Designing a minibinder against the copper chaperone PCu(A)C

The target is the copper chaperone PCu(A)C from Oceanospirillaceae, possibly a single domain of it.

Target sequence: MKKLITLLSALTLSVSVFAEVEVNHPYARAVPPGQPNSAAFMMLKNHSSDAVALTSAESSVAKAVELHTHTQADGVMKMRRISEIDIAANTTVELKPGGHHIMLIGLNRNLAIDETIDLKLNFNDGSSQQLEVKVQDVMTAMSKKHSH

Starting binder: PKFSEEDIKIVKEMAKIADEALRKGSKDVEKVFDEALKLLKKIKNVPEKYRKEFLEAYRDYKLSGKFDGYEVLWWLLDMVEALLAEMMEQNNQ

This is the structural model for those sequences.
Amino acid sequence: MKKLITLLSALTLSVSVFAEVEVNHPYARAVPPGQPNSAAFMMLKNHSSDAVALTSAESSVAKAVELHTHTQADGVMKMRRISEIDIAANTTVELKPGGHHIMLIGLNRNLAIDETIDLKLNFNDGSSQQLEVKVQDVMTAMSKKHSH
Amino acid sequence: PKFSEEDIKIVKEMAKIADEALRKGSKDVEKVFDEALKLLKKIKNVPEKYRKEFLEAYRDYKLSGKFDGYEVLWWLLDMVEALLAEMMEQNNQ
């Protein structure tokens, strides 16, 4: 009698589905009542050996969310919409004033200091990350970044 | 590579002017930009790339005829905040 023990080795790698990108120091620009737009800033650290890109974002506080950059061409900074923010393997990209940032367009409420907004980031690998982002001014945000 | 509290205060005033203009929806955007540039000229130590960027942006906006409305004021505020952040960053080194 042949005892064939078929071990169904379902190696379920319970991979916690984290976005490969770690988000650090996210904040949204505080804006006074009546402002139609704001922006969000953060550090995006790609922990993977593959490049990823931020391709879109969404927030319930805005009609549209766009990716923007300032580029320096021949000594002149210009704002323009971009289709994605590339994050090379094992690198960090900073979204900051004067650089890459996330535009919140057509705000449906004011963004007061210390309020929290939702922000969903979508990446080209099909992953996404849901954030709770604090509304701050640049002075407060820079102070927290310089705190050890 | 140090920026004085007096120079930083001037940059904060530039940010305040731009932010107020955005909030109020200022119709005289060129005047707001002119006042920010007057403040920039009072700064003793400013990272030279920002002085060049503000002056060249002003020229480009005037030549292009795009020196109107929300986009120019937004650019101004964003770049003043970038200048402020860089000055604070360098002061912490």

Every structure and binding effect described here is computed rather than measured.

Problem: Step 1 tries Arg23→Ile/Ala85→Ser on the starting binder, which is the incumbent, or best design so far. Arg23 in helix 1 rests against target Pro32, and Ala85 in helix 4 against target Met142. Is the pair predicted to harm or help the complex?

Solution: To harm it. The variant cannot be placed reliably on the target. A hydroxyl may suit the greasy Met142 poorly, but either mutation could be responsible.

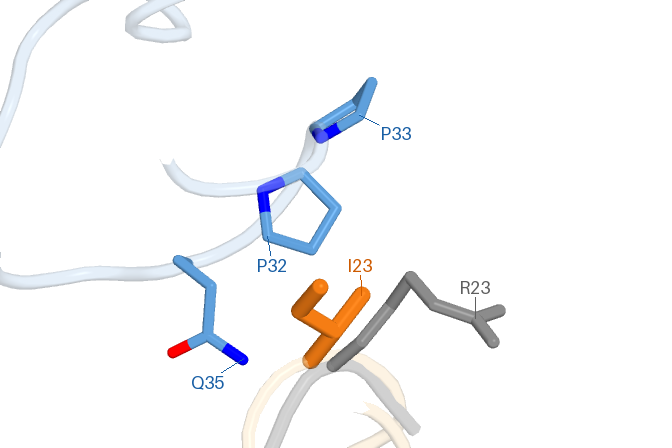
Arg23→Ile near target Pro32, Pro33 and Gln35, with the variant laid onto the earlier pose (old side chain gray, new one orange, target residues blue). The close-ups each come from a single predicted structure, whose polar contacts are dashed; the text follows the consensus of the predictions, so the two can differ.

Problem: Suppose Ala15→Ile is swapped into helix 1, where the alanine has no lasting contact with the target. Would that be a predicted upgrade?

Solution: No, more of a wash, and the incumbent stays. Ile15 reaches target Val138, but this extra hydrophobic contact apparently adds little.

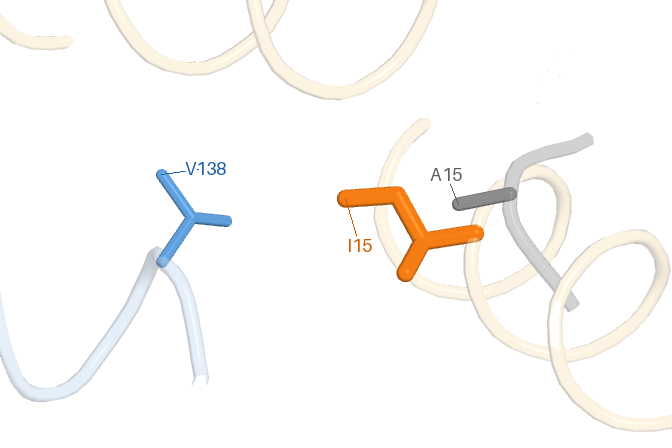
Ala15→Ile beside target Val138.

Problem: Tyr70→Gln/Asn92→Arg changes both ends of helix 4. Tyr70 lies against target Pro36, while Asn92 touches and hydrogen-bonds to target His146. Is the forecast a gain, a loss or a wash?

Solution: A loss, with no dependable binding mode. Giving up either the ring against proline or the short amide beside histidine could explain it.

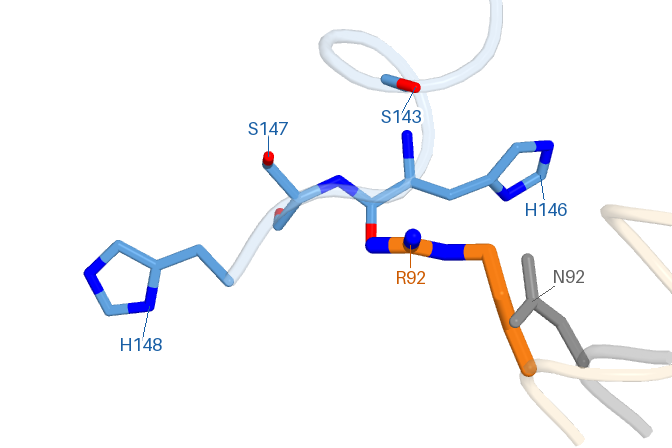
Asn92→Arg near target Ser143, His146, Ser147 and His148.

Problem: Glu56 in helix 3 only grazes target Gly75. True or false: with Glu56→Ile, the binder is expected to bind less well than the incumbent.

Solution: True. The variant's position becomes uncertain. So faint an original contact does not explain this, though a side chain branched near the backbone may fit badly here.

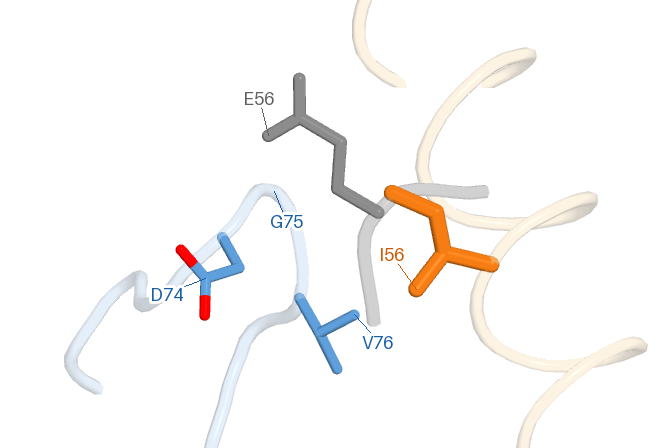
Glu56→Ile near target Asp74, Gly75 and Val76.

Problem: Ala82, midway along helix 4, sits against target Pro97. Does Ala82→Phe bring about stronger predicted binding?

Solution: No, it weakens greatly, and no convincing complex emerges. The helix probably lies too close to Pro97 to leave room for a phenyl ring.

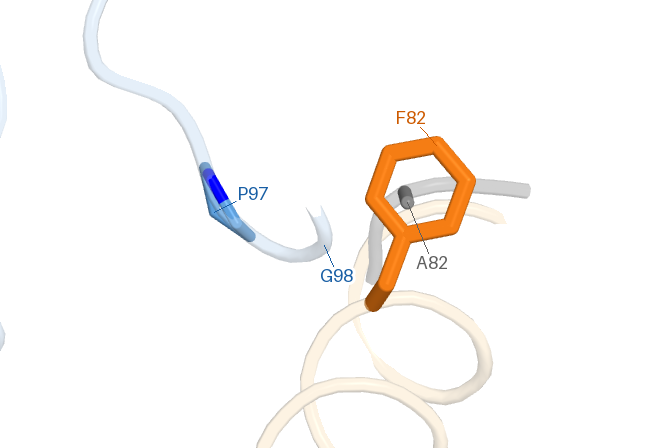
Ala82→Phe beside target Pro97 and Gly98.

Problem: Leu22 in helix 1 brushes target Gln35. In helix 3, Glu56 skims target Gly75 and Arg59 has no regular partner. With Leu22→Lys/Glu56→Gln/Arg59→Gln, would the modelled binder hold on more firmly?

Solution: No, far less firmly, and its placement is unclear. These sparse contacts do not account for the drop, and no one mutation can be blamed.

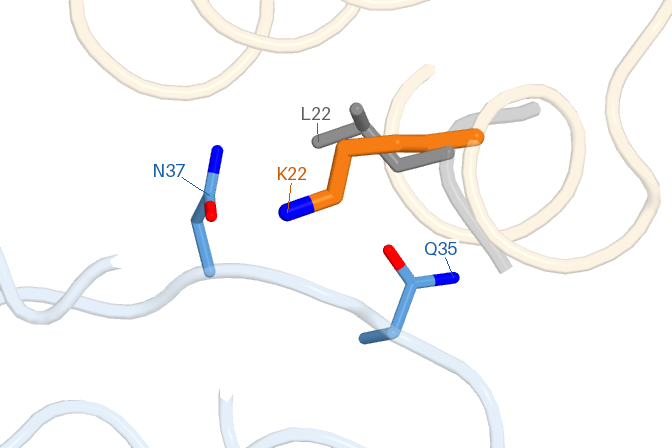
Leu22→Lys near target Gln35 and Asn37.

Problem: Step 7 tries Asp19→Glu/Glu56→Met. Asp19 in helix 1 lightly touches target Pro32 and Gln35, and Glu56 is at the edge of target Gly75. Is the computed effect harmful or helpful?

Solution: Helpful, and this becomes the incumbent. Glu19 grazes Pro32 and Met56 grazes target Gln72. Binder Trp74 gains target Val31, while binder Trp75 loses target Met79. Flexible methionine may fit where isoleucine does not, but the contacts offer no clear cause and the mutations share the credit.

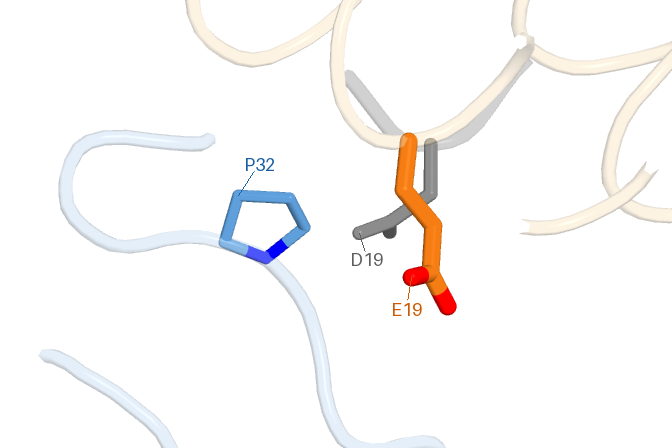
Asp19→Glu beside target Pro32.

Problem: Suppose helix 4 receives Glu71→Gln/Met88→Ser/Glu89→Arg. Glu71 has no steady partner, Met88 leans on target Met139 and Met142, and Glu89 forms a salt bridge with target Lys145 and a hydrogen bond to His146. Would predicted binding get an upgrade?

Solution: No, a large downgrade, with no trustworthy pose. Serine gives up hydrophobic packing and arginine brings a positive charge toward Lys145, so both are plausible causes.

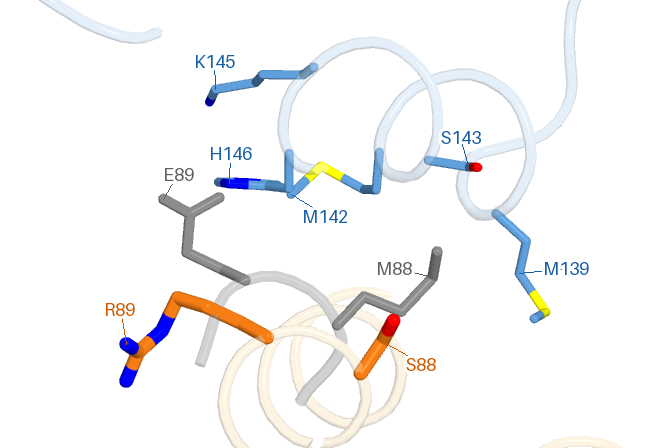
Glu89→Arg/Met88→Ser near target Met139, Met142, Lys145 and His146.

Problem: Tyr70→Ser/Asp78→Ser shortens two helix 4 residues. Tyr70 touches target Pro36. Asp78 forms a salt bridge with target Arg29, hydrogen-bonds to His70 and the Gly98 backbone, and rests on Pro97. Is that a gain, a loss or a wash in the prediction?

Solution: A heavy loss, leaving the complex ill defined. Serine probably cannot sustain the aspartate's polar network, though removing the tyrosine ring may also contribute.

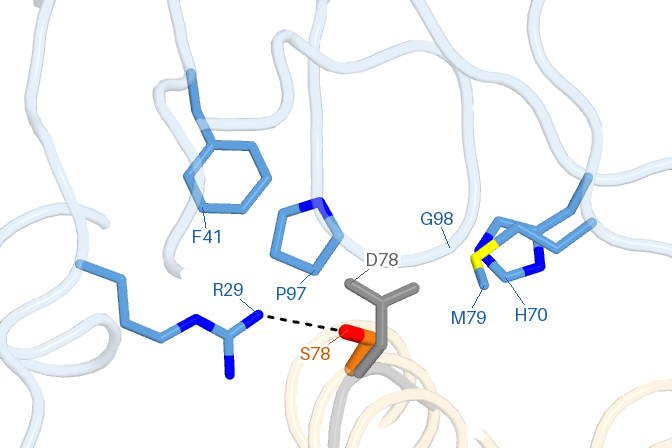
Asp78→Ser near target Arg29, His70, Pro97 and Gly98.

Problem: True or false: with Arg23→Met, which replaces the helix 1 residue lying against target Pro32, the binder is predicted to bind less well than the incumbent.

Solution: True. Met23 touches target Ala30, Val31 and Pro32, but the binder shifts. Its Glu19 gains a hydrogen bond to the target's Val138 backbone yet approaches the like-charged Asp137. Binder Trp74 loses target Val31 and Asn37, and binder Leu22 loses its backbone hydrogen bond to target Gln35. The local gain seems to cost more elsewhere.

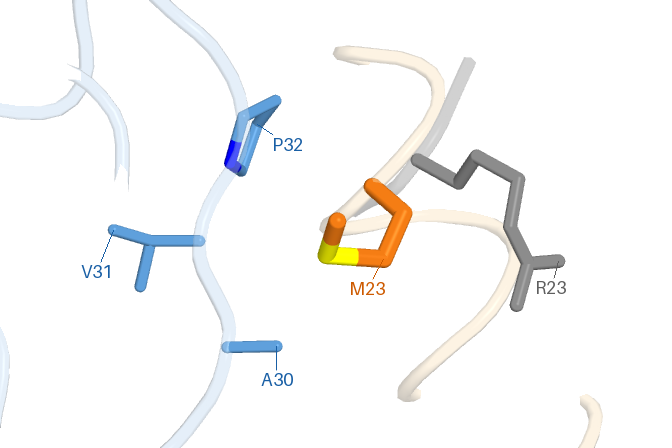
Arg23→Met beside target Ala30, Val31 and Pro32, with the old binder laid onto the new pose.

Problem: Lys12 in helix 1 touches target Met139. In helix 4, Ala85 meets target Met142, and Glu89 pairs with target Lys145 and His146. Does Lys12→Gln/Ala85→Gly/Glu89→Tyr strengthen computed binding?

Solution: No, it weakens sharply, and the binder finds no settled position. Glycine removes packing and tends to loosen helices, while tyrosine cannot form the salt bridge. Their individual costs are unknown.

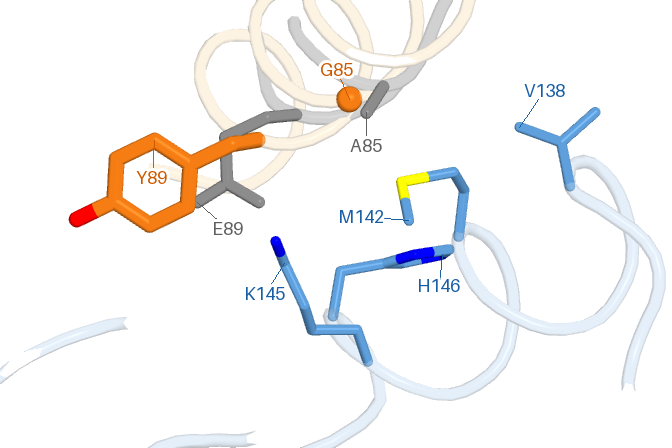
Glu89→Tyr/Ala85→Gly near target Val138, Met142, Lys145 and His146.

Problem: Binder Arg23 touches target Pro32, binder Asp78 links target Arg29, His70 and Gly98, and its neighbor Met79 rests on target His70. Would Arg23→Tyr/Asp78→Tyr/Met79→Lys give a firmer predicted hold?

Solution: No, a much looser one, without a credible pose. A bulky neutral ring likely disrupts the aspartate's site, although the other mutations may hurt too.

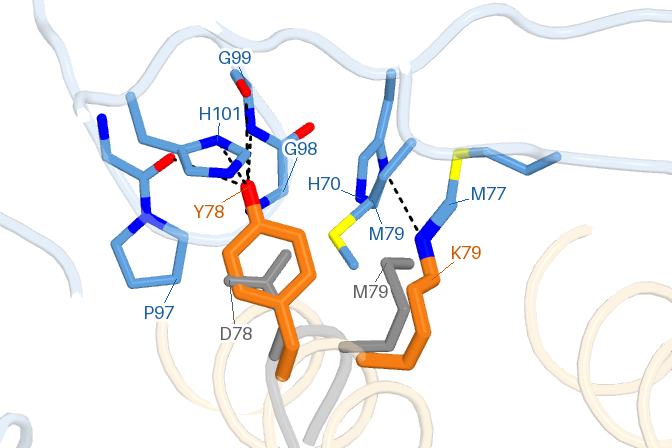
Asp78→Tyr/Met79→Lys near target His70, Met77, Pro97 and Gly98.

Problem: Tyr70→Phe/Asp78→Glu keeps the ring facing target Pro36 and the negative charge facing target Arg29, His70 and Gly98. Is it expected to harm or help?

Solution: To harm, severely. The modelled placement is unreliable. Position 78 may need aspartate's exact reach, or position 70 its hydroxyl; this step cannot separate the two.

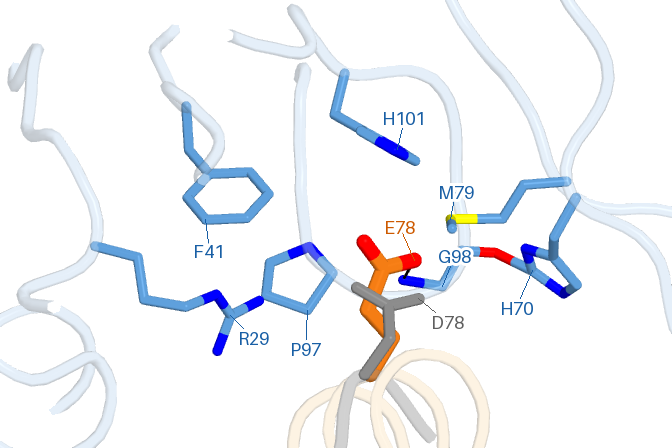
Asp78→Glu near target Arg29, His70, Pro97 and Gly98.

Problem: Suppose Tyr70→Leu alone replaces the binder's ring against target Pro36. Would that upgrade the predicted binding?

Solution: No, it is a downgrade. Leu70 keeps no steady contact, binder Arg23 loses target Pro32, and binder Trp74 loses target Val31. New contacts from binder Ile8 to target Met139 and binder Trp75 to target His70 do not compensate. Tyrosine seems to offer this loop more than hydrophobicity alone.

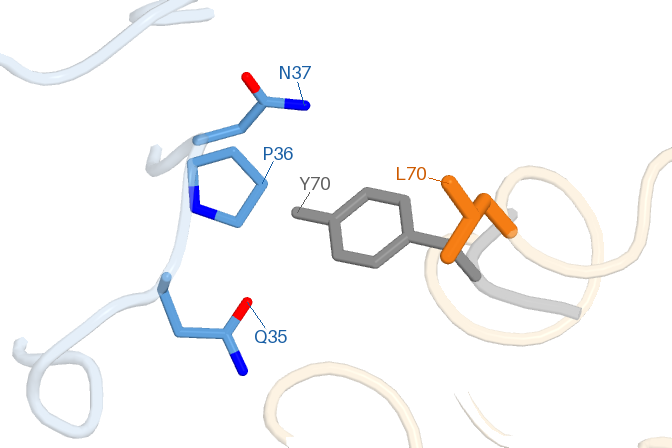
Tyr70→Leu near target Gln35, Pro36 and Asn37.

Problem: Glu81 in helix 4 forms a salt bridge with target Arg29 and also touches Pro97 and Val138. Is Glu81→Asp a computed gain, loss or wash?

Solution: A gain, and it joins the incumbent. Asp81 keeps the same partners. Binder Glu19 now also forms a salt bridge with Arg29 and a backbone hydrogen bond to target Gln35, and binder Ile8 reaches target Met139. Binder Leu22, Arg23 and Trp74 let go of target Gln35, Pro32 and Arg29, respectively. The shorter acid may position Arg29 so that Glu19 can share it.

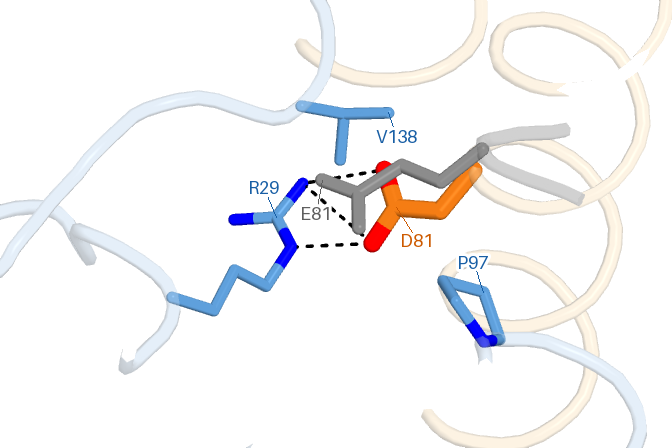
Glu81→Asp beside target Arg29, Pro97 and Val138.

Problem: Lys41 in helix 2 has no steady target contact, Ala85 touches target Met142, and Met88 touches target Met139 and Met142. True or false: with Lys41→Pro/Ala85→Val/Met88→Val, the binder is predicted to bind less well than the incumbent.

Solution: False; it is predicted to bind better, and all three carry forward. Val85 spans target Pro97 and Met142, Val88 keeps both methionines, and Pro41 stays out of contact. Binder Leu22 and Arg23 regain their partners and Trp74 regains target Val31, while binder Glu19 loses target Pro32 and Gln35, and Met56 loses target Val76. Compact valines may fit this hydrophobic patch more snugly, though no mutation is tested alone.

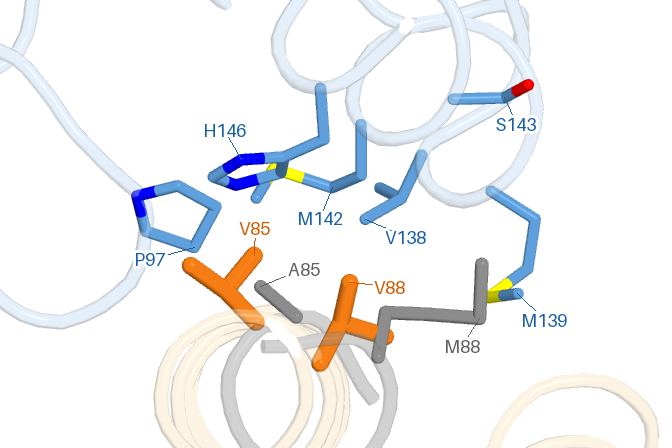
Met88→Val/Ala85→Val near target Pro97, Val138, Met139 and Met142.

Problem: Trp75 in helix 4 lies against target His70 and Met77. Does Trp75→Val produce stronger binding in the model?

Solution: No, binding weakens. Val75 only skims target His70, Met77 and Met79, and binder Tyr70 loses a hydrogen bond to target Asn37. Valine is probably too small to cover the surface the indole does.

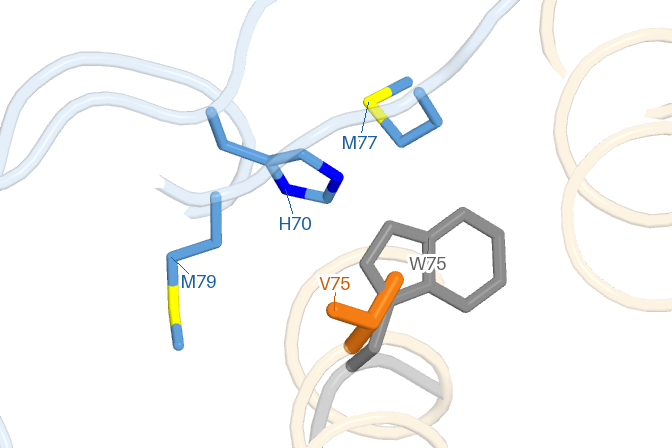
Trp75→Val near target His70, Met77 and Met79.

Problem: Neither Lys24 in helix 1 nor Glu71 in helix 4 touches the target consistently. With Lys24→Asp/Glu71→Ser, would the binder be expected to hold on more firmly?

Solution: No, less firmly. Neither new residue makes steady contact, and binder Glu89 loses its hydrogen bond to target His146. The cause appears indirect, and the contacts leave it unexplained.

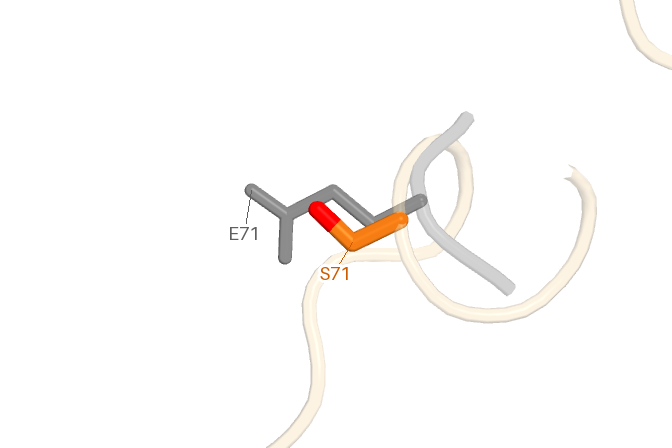
Glu71→Ser, with no target residue close enough to be drawn.

The best design comes from step 16 and carries Asp19→Glu/Lys41→Pro/Glu56→Met/Glu81→Asp/Ala85→Val/Met88→Val. It is predicted to bind far better than the start, with a confidently modelled interface.

Final binder: PKFSEEDIKIVKEMAKIAEEALRKGSKDVEKVFDEALKLLPKIKNVPEKYRKEFLMAYRDYKLSGKFDGYEVLWWLLDMVDALLVEMVEQNNQ

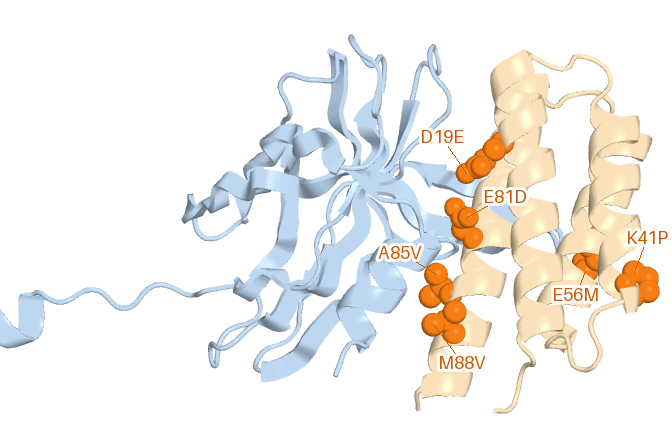
The final complex, with the target pale blue, the binder pale orange and side chains that differ from the start as orange spheres.

The predictions favor an interface carried by helix 4. At its center they favor acids: Asp78 bonding to target His70 and the Gly98 backbone, and Asp81, joined by Glu19 from helix 1, pairing with target Arg29. Binder position 82 suits a small residue against target Pro97.

At one end, the favored side chains are aromatic: Tyr70 at target Pro36 and Asn37, Trp74 at target Val31, Ser38, Met79 and Met103, and Trp75 at target His70 and Met77. At the other, hydrophobic Leu84, Val85 and Val88 cover target Val138, Met139 and Met142, while polar Glu89 and Asn92 meet target Lys145 and His146. On the flanks, the best design keeps Arg23 by target Pro32 and Met56 by target Gly75.

The predictions argue against bulk at binder position 82, smaller aliphatic residues at 70 or 75, methionine at 23 and isoleucine at 56. Replacing Asp78 or Glu89, or putting serine or glycine into the hydrophobic patch, also looks unfavorable, though that evidence comes only from combined mutations.